Target, a rhodanese domain-containing protein from Sporocytophaga (possibly one domain of it): MLISVGILSFTLNKNDNPFTEEYLIEPSELARILNSSTAKQPVIFNMGPMQPIKGSVNVGIGNSTSGMNQLQTKVSKLNKNQFIVIYCGCCAMQNCPNVKQPYDFLKNAGFENFKILNIKSSLSEDWVNKGYPMN
Binder, the 67-residue starting minibinder: NPELKILEEMLEKLQSFMEELAIEFYKVYYKIKDPGEKKRFFAYMDKIFSKLMKMSMKIQKEIEELQ

Computed backbone of the complex, before any changes:
Amino acid sequence: MLISVGILSFTLNKNDNPFTEEYLIEPSELARILNSSTAKQPVIFNMGPMQPIKGSVNVGIGNSTSGMNQLQTKVSKLNKNQFIVIYCGCCAMQNCPNVKQPYDFLKNAGFENFKILNIKSSLSEDWVNKGYPMN
Amino acid sequence: NPELKILEEMLEKLQSFMEELAIEFYKVYYKIKDPGEKKRFFAYMDKIFSKLMKMSMKIQKEIEELQ
């Protein structure tokens, strides 16, 4: 009997959502950090084909063997608590394999402080046209 | 499974093409001096990569359904 009703709001399986809110960072917040002279700066990895974000490192397509090998190499010497931001921006966040695979890798490798840039529409709309810091 | 192998090869080639296209895209992008034209060119390429990514996701889904 499923009457164990005190658990109503949390019986839903959220495991199909690869990106909980705690792993997301809004474009405006990342832009604020980049524009701050005192905020701790992340290492920013571009896992997609377009690299507009100031200071980001072009790693390669996240849904590719080459891109994932490059990511593994680039993080191999980083402390597990390094502030990391990853982005792609070429597809919807919830279904983007270019972000999903890097996300799974970072979690499994034990990184504790990484965020995915929450691109809701496109890099053009959510970063470039907002006037946020550019390469 | 010959269908699976074809799809896997198509996905790999599409991903490689996207990487090569991005290189050529940025060669043009960095030569554009007018800020308005530069923004429009970026938006155009953003649209193109969005379409290519959608194709790759469809191929990936078909691969997963055959496994």

The site on the target is mostly loops: G48 to P52, G60 to S64, C90 to N95, S122, and the chain end at M134 and N135. Helical residues T65, P97, N98, L123, S124, V128 and N129 complete it. It mixes greasy surface (P49, M50, I61, L123, V128) with polar side chains and exposed backbone. The binder meets it with two helices: Q15, M18, E19, A22, F25 and Y26 in helix 1, and F42, D46, F49, M53 and M57 in helix 2. Every structure and every outcome below is computed, and nothing has been measured. Each round tests one or more replacements on the incumbent, the best design so far, which at first is the starting design.

M53 sits in helix 2 of the binder, where its long, greasy side chain lies against the target's C90, C91, P97 and N98. Could you give me your verdict on M53N: a help, a hindrance, or neither for binding the target?

Prediction: a hindrance, and a plain one, so the incumbent stays. N53 keeps only the contact with C90, and the binder's M57 loses its contact with N95. The likely reason is size and polarity: asparagine is shorter than methionine and offers less greasy surface.

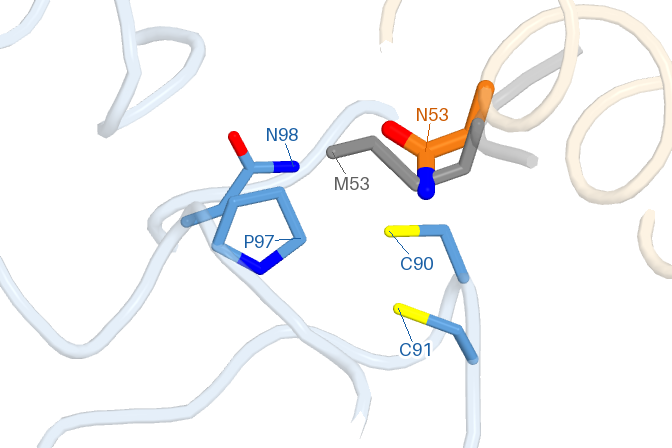
M53N on the binder, with the old side chain in gray, the new one in orange, and the target's C90, C91, P97 and N98 in blue. Each close-up shows one of several predicted models, with close polar atoms joined by dashes; the text goes by what most predictions agree on, which may be fewer bonds.

E19, in helix 1, hydrogen-bonds to the backbone of the target's I61 and also lies against that residue. Is it correct to say that the E19L variant outperforms the incumbent in binding the target?

Prediction: correct; it is expected to bind better, and it becomes the incumbent. L19 gives up the hydrogen bond but touches both G60 and I61. A plausible reading is that an uncharged, greasy side chain suits the greasy I61 better than a charged one does.

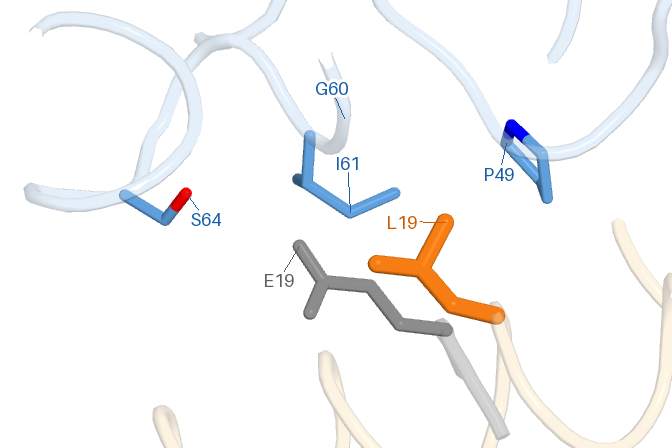
E19L on the binder, with the target's P49, G60, I61 and S64.

F49, in helix 2, rests against the target's P49 and M50. How does the F49L variant compare with the incumbent in its affinity for the target?

Prediction: it outperforms the incumbent and takes its place. L49 touches the same two residues, while the binder's L19 now reaches the target's P49 as well. That is a small change, and the contacts alone do not fully account for the gain.

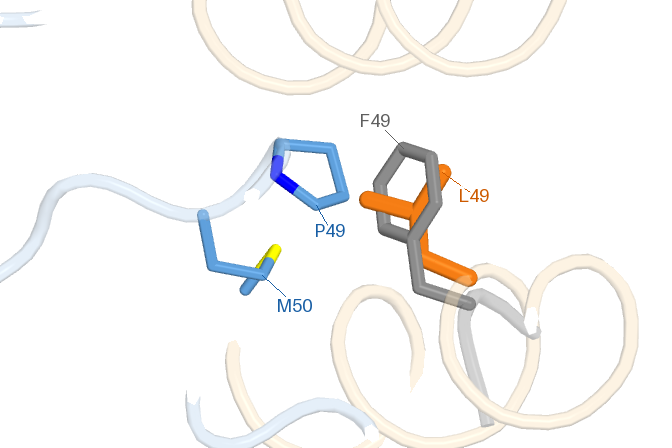
F49L on the binder, with the target's P49 and M50.

Y29 lies further along helix 1, where it makes only light contact with the target's M134. What is your verdict on Y29K: a help, a hindrance, or neither for binding the target?

Prediction: a hindrance, and a large one; the incumbent stays. With K29 in place, the model no longer settles on a trustworthy way for the two proteins to dock, so there are no new contacts to read. The replacement trades an aromatic ring for a positive charge, but the loss of so light a contact does not explain so large a drop.

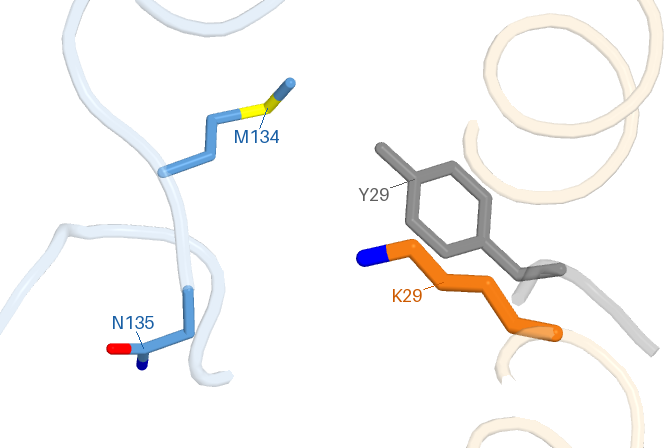
Y29K on the binder, with the target's M134 and N135.

M18, in helix 1, lies just before L19 and in the incumbent only brushes the target's P49. Is it correct to say that the M18Y variant outperforms the incumbent in binding the target?

Prediction: incorrect; it falls far short, and the incumbent stays. Here too the predicted docking loses its certainty, leaving no dependable contacts for Y18. Tyrosine is bulkier than methionine, so crowding is a possible cause, though the prediction does not show it directly.

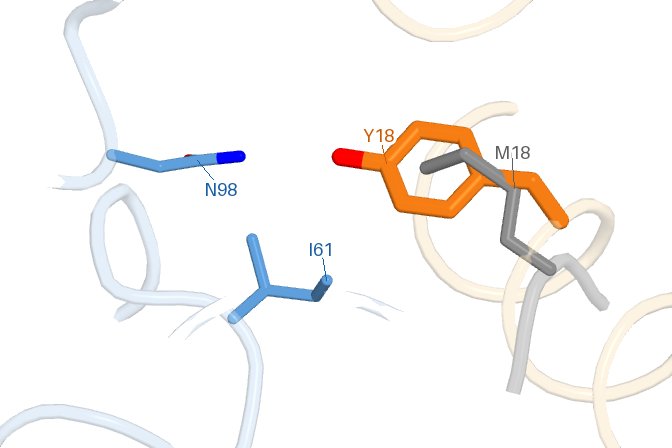
M18Y on the binder, with the target's I61 and N98.

K39, near the start of helix 2, makes slight contact with the target's V128 and N129. How does the K39L variant compare with the incumbent in its affinity for the target?

Prediction: it matches the incumbent closely, so the incumbent stays. L39 touches the same two residues just as lightly. Swapping a charged side chain for a greasy one probably matters little where the side chain hardly engages the target.

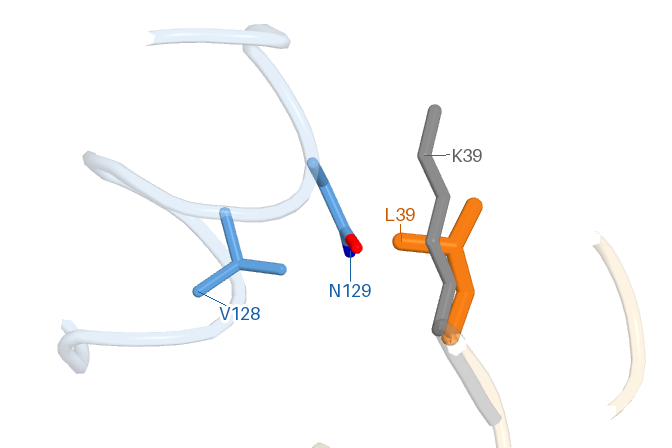
K39L on the binder, with the target's V128 and N129.

This round makes two replacements together, Q15Y in helix 1 and D46E in helix 2. Q15 lies against the target's I61 and hydrogen-bonds to the backbone of N63. D46 touches S124 and hydrogen-bonds to the backbone of L123 and S124. Could you give me your verdict on the pair: a help, a hindrance, or neither?

Prediction: a help, and the double variant becomes the incumbent. Y15 now lies against I61, N63 and S64 and hydrogen-bonds to N63. E46 keeps both backbone hydrogen bonds, adds one to S124 itself, and reaches M50. The binder's E12 also comes to rest on S64. Larger side chains at both positions plausibly cover more of the target, but this round cannot divide the credit between them.

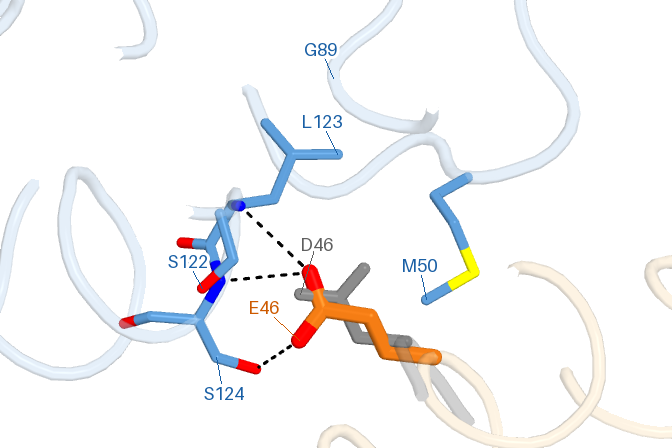
D46E on the binder, with the target's M50, G89, S122, L123 and S124.

L7, near the start of helix 1, has no lasting contact with the target. Is it correct to say that the L7T variant outperforms the incumbent in binding the target?

Prediction: incorrect; the two are expected to perform on a par, and the incumbent stays. T7 makes no lasting contact either. A position this detached from the target probably has little direct say in binding.

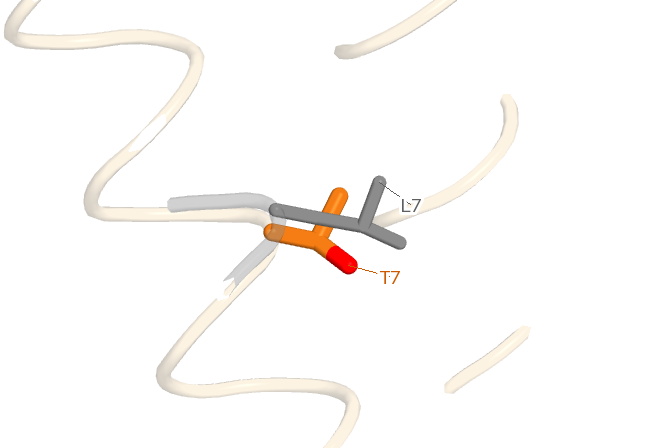
L7T on the binder, with no target residue close enough to be drawn.

M53N returns, now on a changed background. In the present incumbent, M53 touches the target's P49, C90, C91 and N98. How does the M53N variant compare with this incumbent in its affinity for the target?

Prediction: it comes out about level, so the incumbent stays. N53 lies against C90 alone, but it hydrogen-bonds to the backbone of C90 and to N98. Those polar bonds may offset the lost greasy contact. In the first round N53 had no such bonds and the same replacement fared worse, so its effect appears to depend on the rest of the design.

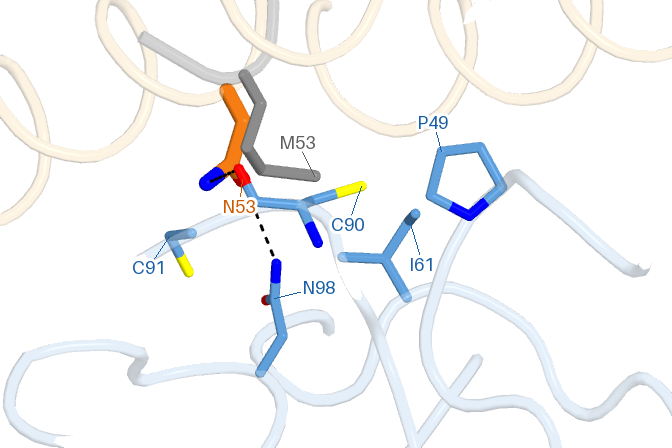
M53N on the binder, with the target's P49, I61, C90, C91 and N98.

Two replacements come together here, Y29V in helix 1 and E46N in helix 2. Y29 only skims the target's M134. E46 lies against M50 and hydrogen-bonds to S124 and to the backbone of L123 and S124. Is the pair a help, a hindrance, or neither for binding the target?

Prediction: a hindrance, clearly so, and the incumbent stays. V29 has no lasting contact. N46 still touches M50, now lies against S124, and hydrogen-bonds to the backbone of C90, L123 and S124, but the separate bond to S124 itself is gone. Elsewhere the binder's L19 loses G60, M45 loses M50, and F42 exchanges L123 for M134. Asparagine's shorter, uncharged side chain may be a poorer fit, yet either replacement could be to blame.

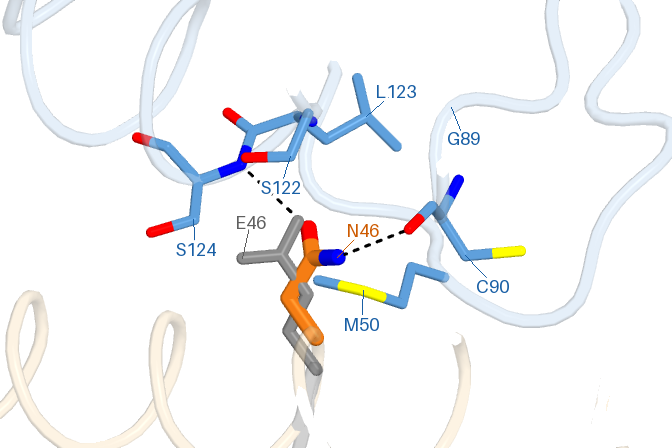
E46N on the binder, with the target's M50, G89, C90, S122, L123 and S124.

Y15, in helix 1, lies against the target's I61, N63 and S64 and hydrogen-bonds to N63. Is it correct to say that the Y15T variant outperforms the incumbent in binding the target?

Prediction: incorrect; it is expected to do far worse, and the incumbent stays. T15 touches I61 alone. The binder's E12 also lets go of S64, and Q60 loses its hydrogen bond to N63. Threonine is small and has no aromatic ring, so it probably leaves this patch poorly covered.

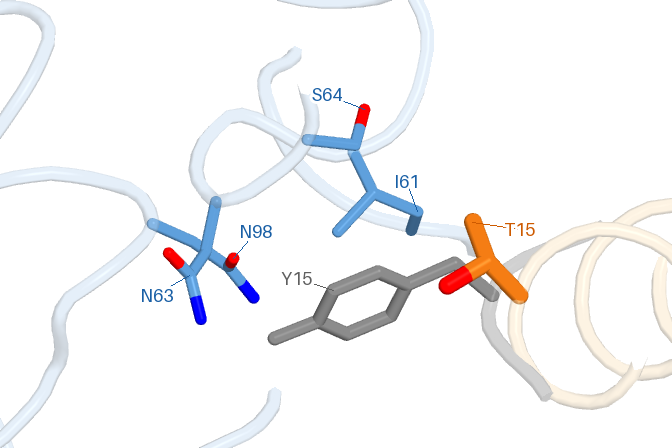
Y15T on the binder, with the target's I61, N63, S64 and N98.

L49F and M53N are made together in helix 2. L49 lies against the target's P49 and M50, while M53 touches P49, C90, C91 and N98. How does the double variant compare with the incumbent in its affinity for the target?

Prediction: it matches the incumbent closely, and the incumbent stays. F49 touches the same P49 and M50. N53 lies against C90 and P97 and hydrogen-bonds to the backbone of N95. The binder's E46 gains contact with S122 and L123, while L19 loses P49. Contacts given up and contacts won may roughly balance, but the pairing hides what each replacement does alone.

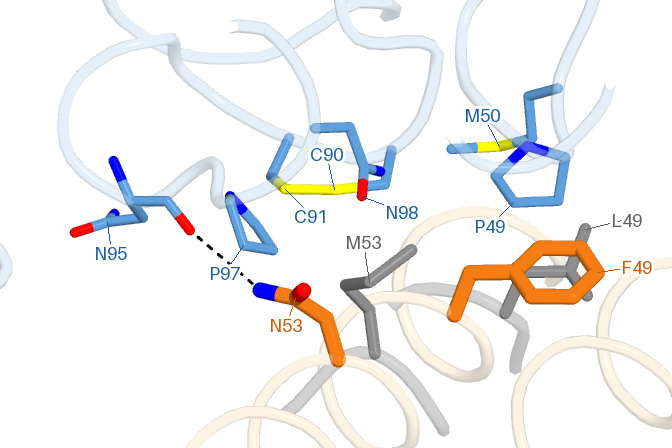
M53N and L49F on the binder, with the target's P49, M50, C90, C91, N95, P97 and N98.

Q60, toward the end of helix 2, hydrogen-bonds to the target's N63. What is your verdict on Q60N: a help, a hindrance, or neither for binding the target?

Prediction: neither, really; the incumbent stays. N60 also hydrogen-bonds to N63. Both side chains end in an amide, so the shorter one seems able to do the same job.

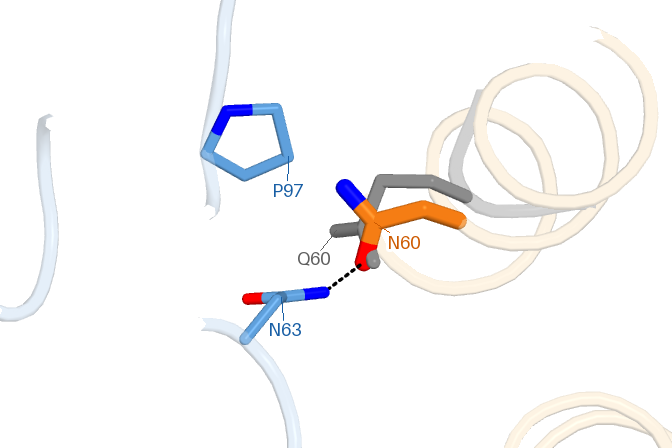
Q60N on the binder, with the target's N63 and P97.

S50, in helix 2, has no lasting contact with the target. Is it correct to say that the S50N variant outperforms the incumbent in binding the target?

Prediction: incorrect; performance is expected to be on a par, and the incumbent stays. N50 comes just close enough to graze G89 and C90. The larger polar side chain reaches further, but so faint a touch probably adds little.

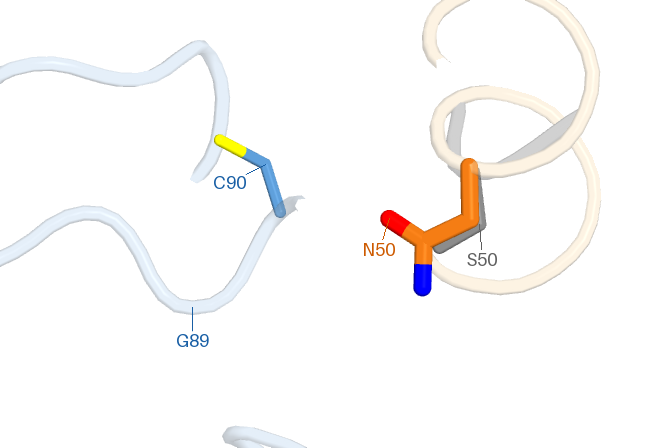
S50N on the binder, with the target's G89 and C90.

F42M and E46N are made together in helix 2. F42 lies against the target's M50, P52, L123, S124 and V128. E46 touches M50 and hydrogen-bonds to S124 and to the backbone of L123 and S124. How does the double variant compare with the incumbent in its affinity for the target?

Prediction: it falls far short, and the incumbent stays. M42 keeps only P52 and V128. N46 touches M50 and S124 but makes none of the former hydrogen bonds. The binder's Y30 now lies against N135 and S50 hydrogen-bonds to the backbone of C90, while E12 loses S64, L19 loses G60 and M45 loses M50. Loss of the aromatic ring and of the charged group may both contribute; their shares cannot be separated.

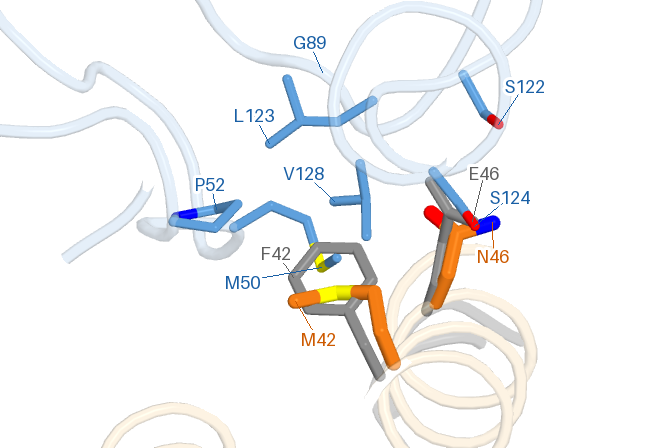
F42M and E46N on the binder, with the target's M50, P52, G89, S122, L123, S124 and V128.

The same two positions change again, this time as F42L and E46D. In the incumbent, F42 covers M50, P52, L123, S124 and V128, and E46 holds M50, S124 and the backbone of L123 and S124. Is this pair a help, a hindrance, or neither for binding the target?

Prediction: a hindrance, and a large one; the incumbent stays. L42 touches only V128. D46 lies against S124 and hydrogen-bonds to it, but loses M50 and both backbone bonds. S50 gains a hydrogen bond to the backbone of C90, while E12 loses S64 and L19 loses P49 and G60. Both new side chains are smaller, which probably leaves the site less well covered, though again the pair shares the blame.

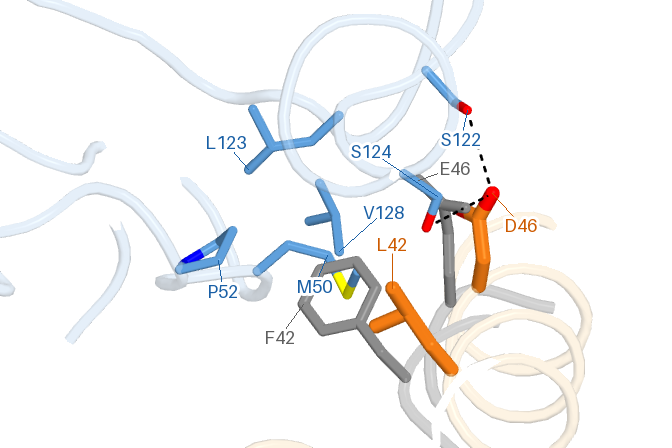
F42L and E46D on the binder, with the target's M50, P52, S122, L123, S124 and V128.

The overall best is therefore the design that carries E19L, F49L, Q15Y and D46E, and it is predicted to bind far better than the starting design: NPELKILEEMLEKLYSFMLELAIEFYKVYYKIKDPGEKKRFFAYMEKILSKLMKMSMKIQKEIEELQ

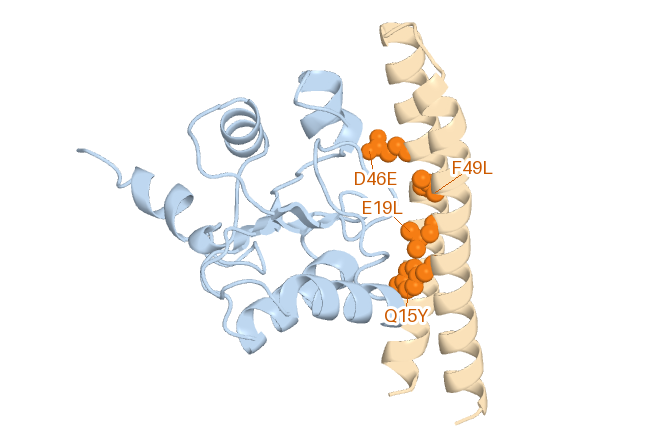
The whole final complex, with the target in pale blue, the binder in pale orange, and the side chains that differ from the start as orange spheres.

What does this target want from a binder? On helix 1, the predictions favor an aromatic, hydrogen-bonding side chain at position 15, where tyrosine covers I61, N63 and S64 and threonine does far worse. At position 19 they favor greasy leucine over glutamate, against P49, G60 and I61. Tyrosine at 18 and lysine at 29 are best avoided; valine at 29 was tried only alongside another change, so its own effect is unknown.

On helix 2, the broad ring of F42 spans M50, P52, L123, S124 and V128, and E46 pairs a reach to M50 with hydrogen bonds around L123 and S124. Keeping both is the safer choice, although every replacement tried at either position came with a second change. Leucine at 49 is favored over phenylalanine on the one occasion the two were compared alone. Position 53 is less settled: methionine was better at first, but asparagine later drew level, perhaps by forming polar bonds. At 60, either amide side chain can serve N63.

Positions 7, 39 and 50, which touch the target lightly or not at all, offered no predicted gain from the replacements tried. The predictions therefore favor spending effort where side chains truly meet the target: greasy or aromatic cover for P49, M50 and I61, and well-placed polar groups for N63, S124 and the exposed backbone.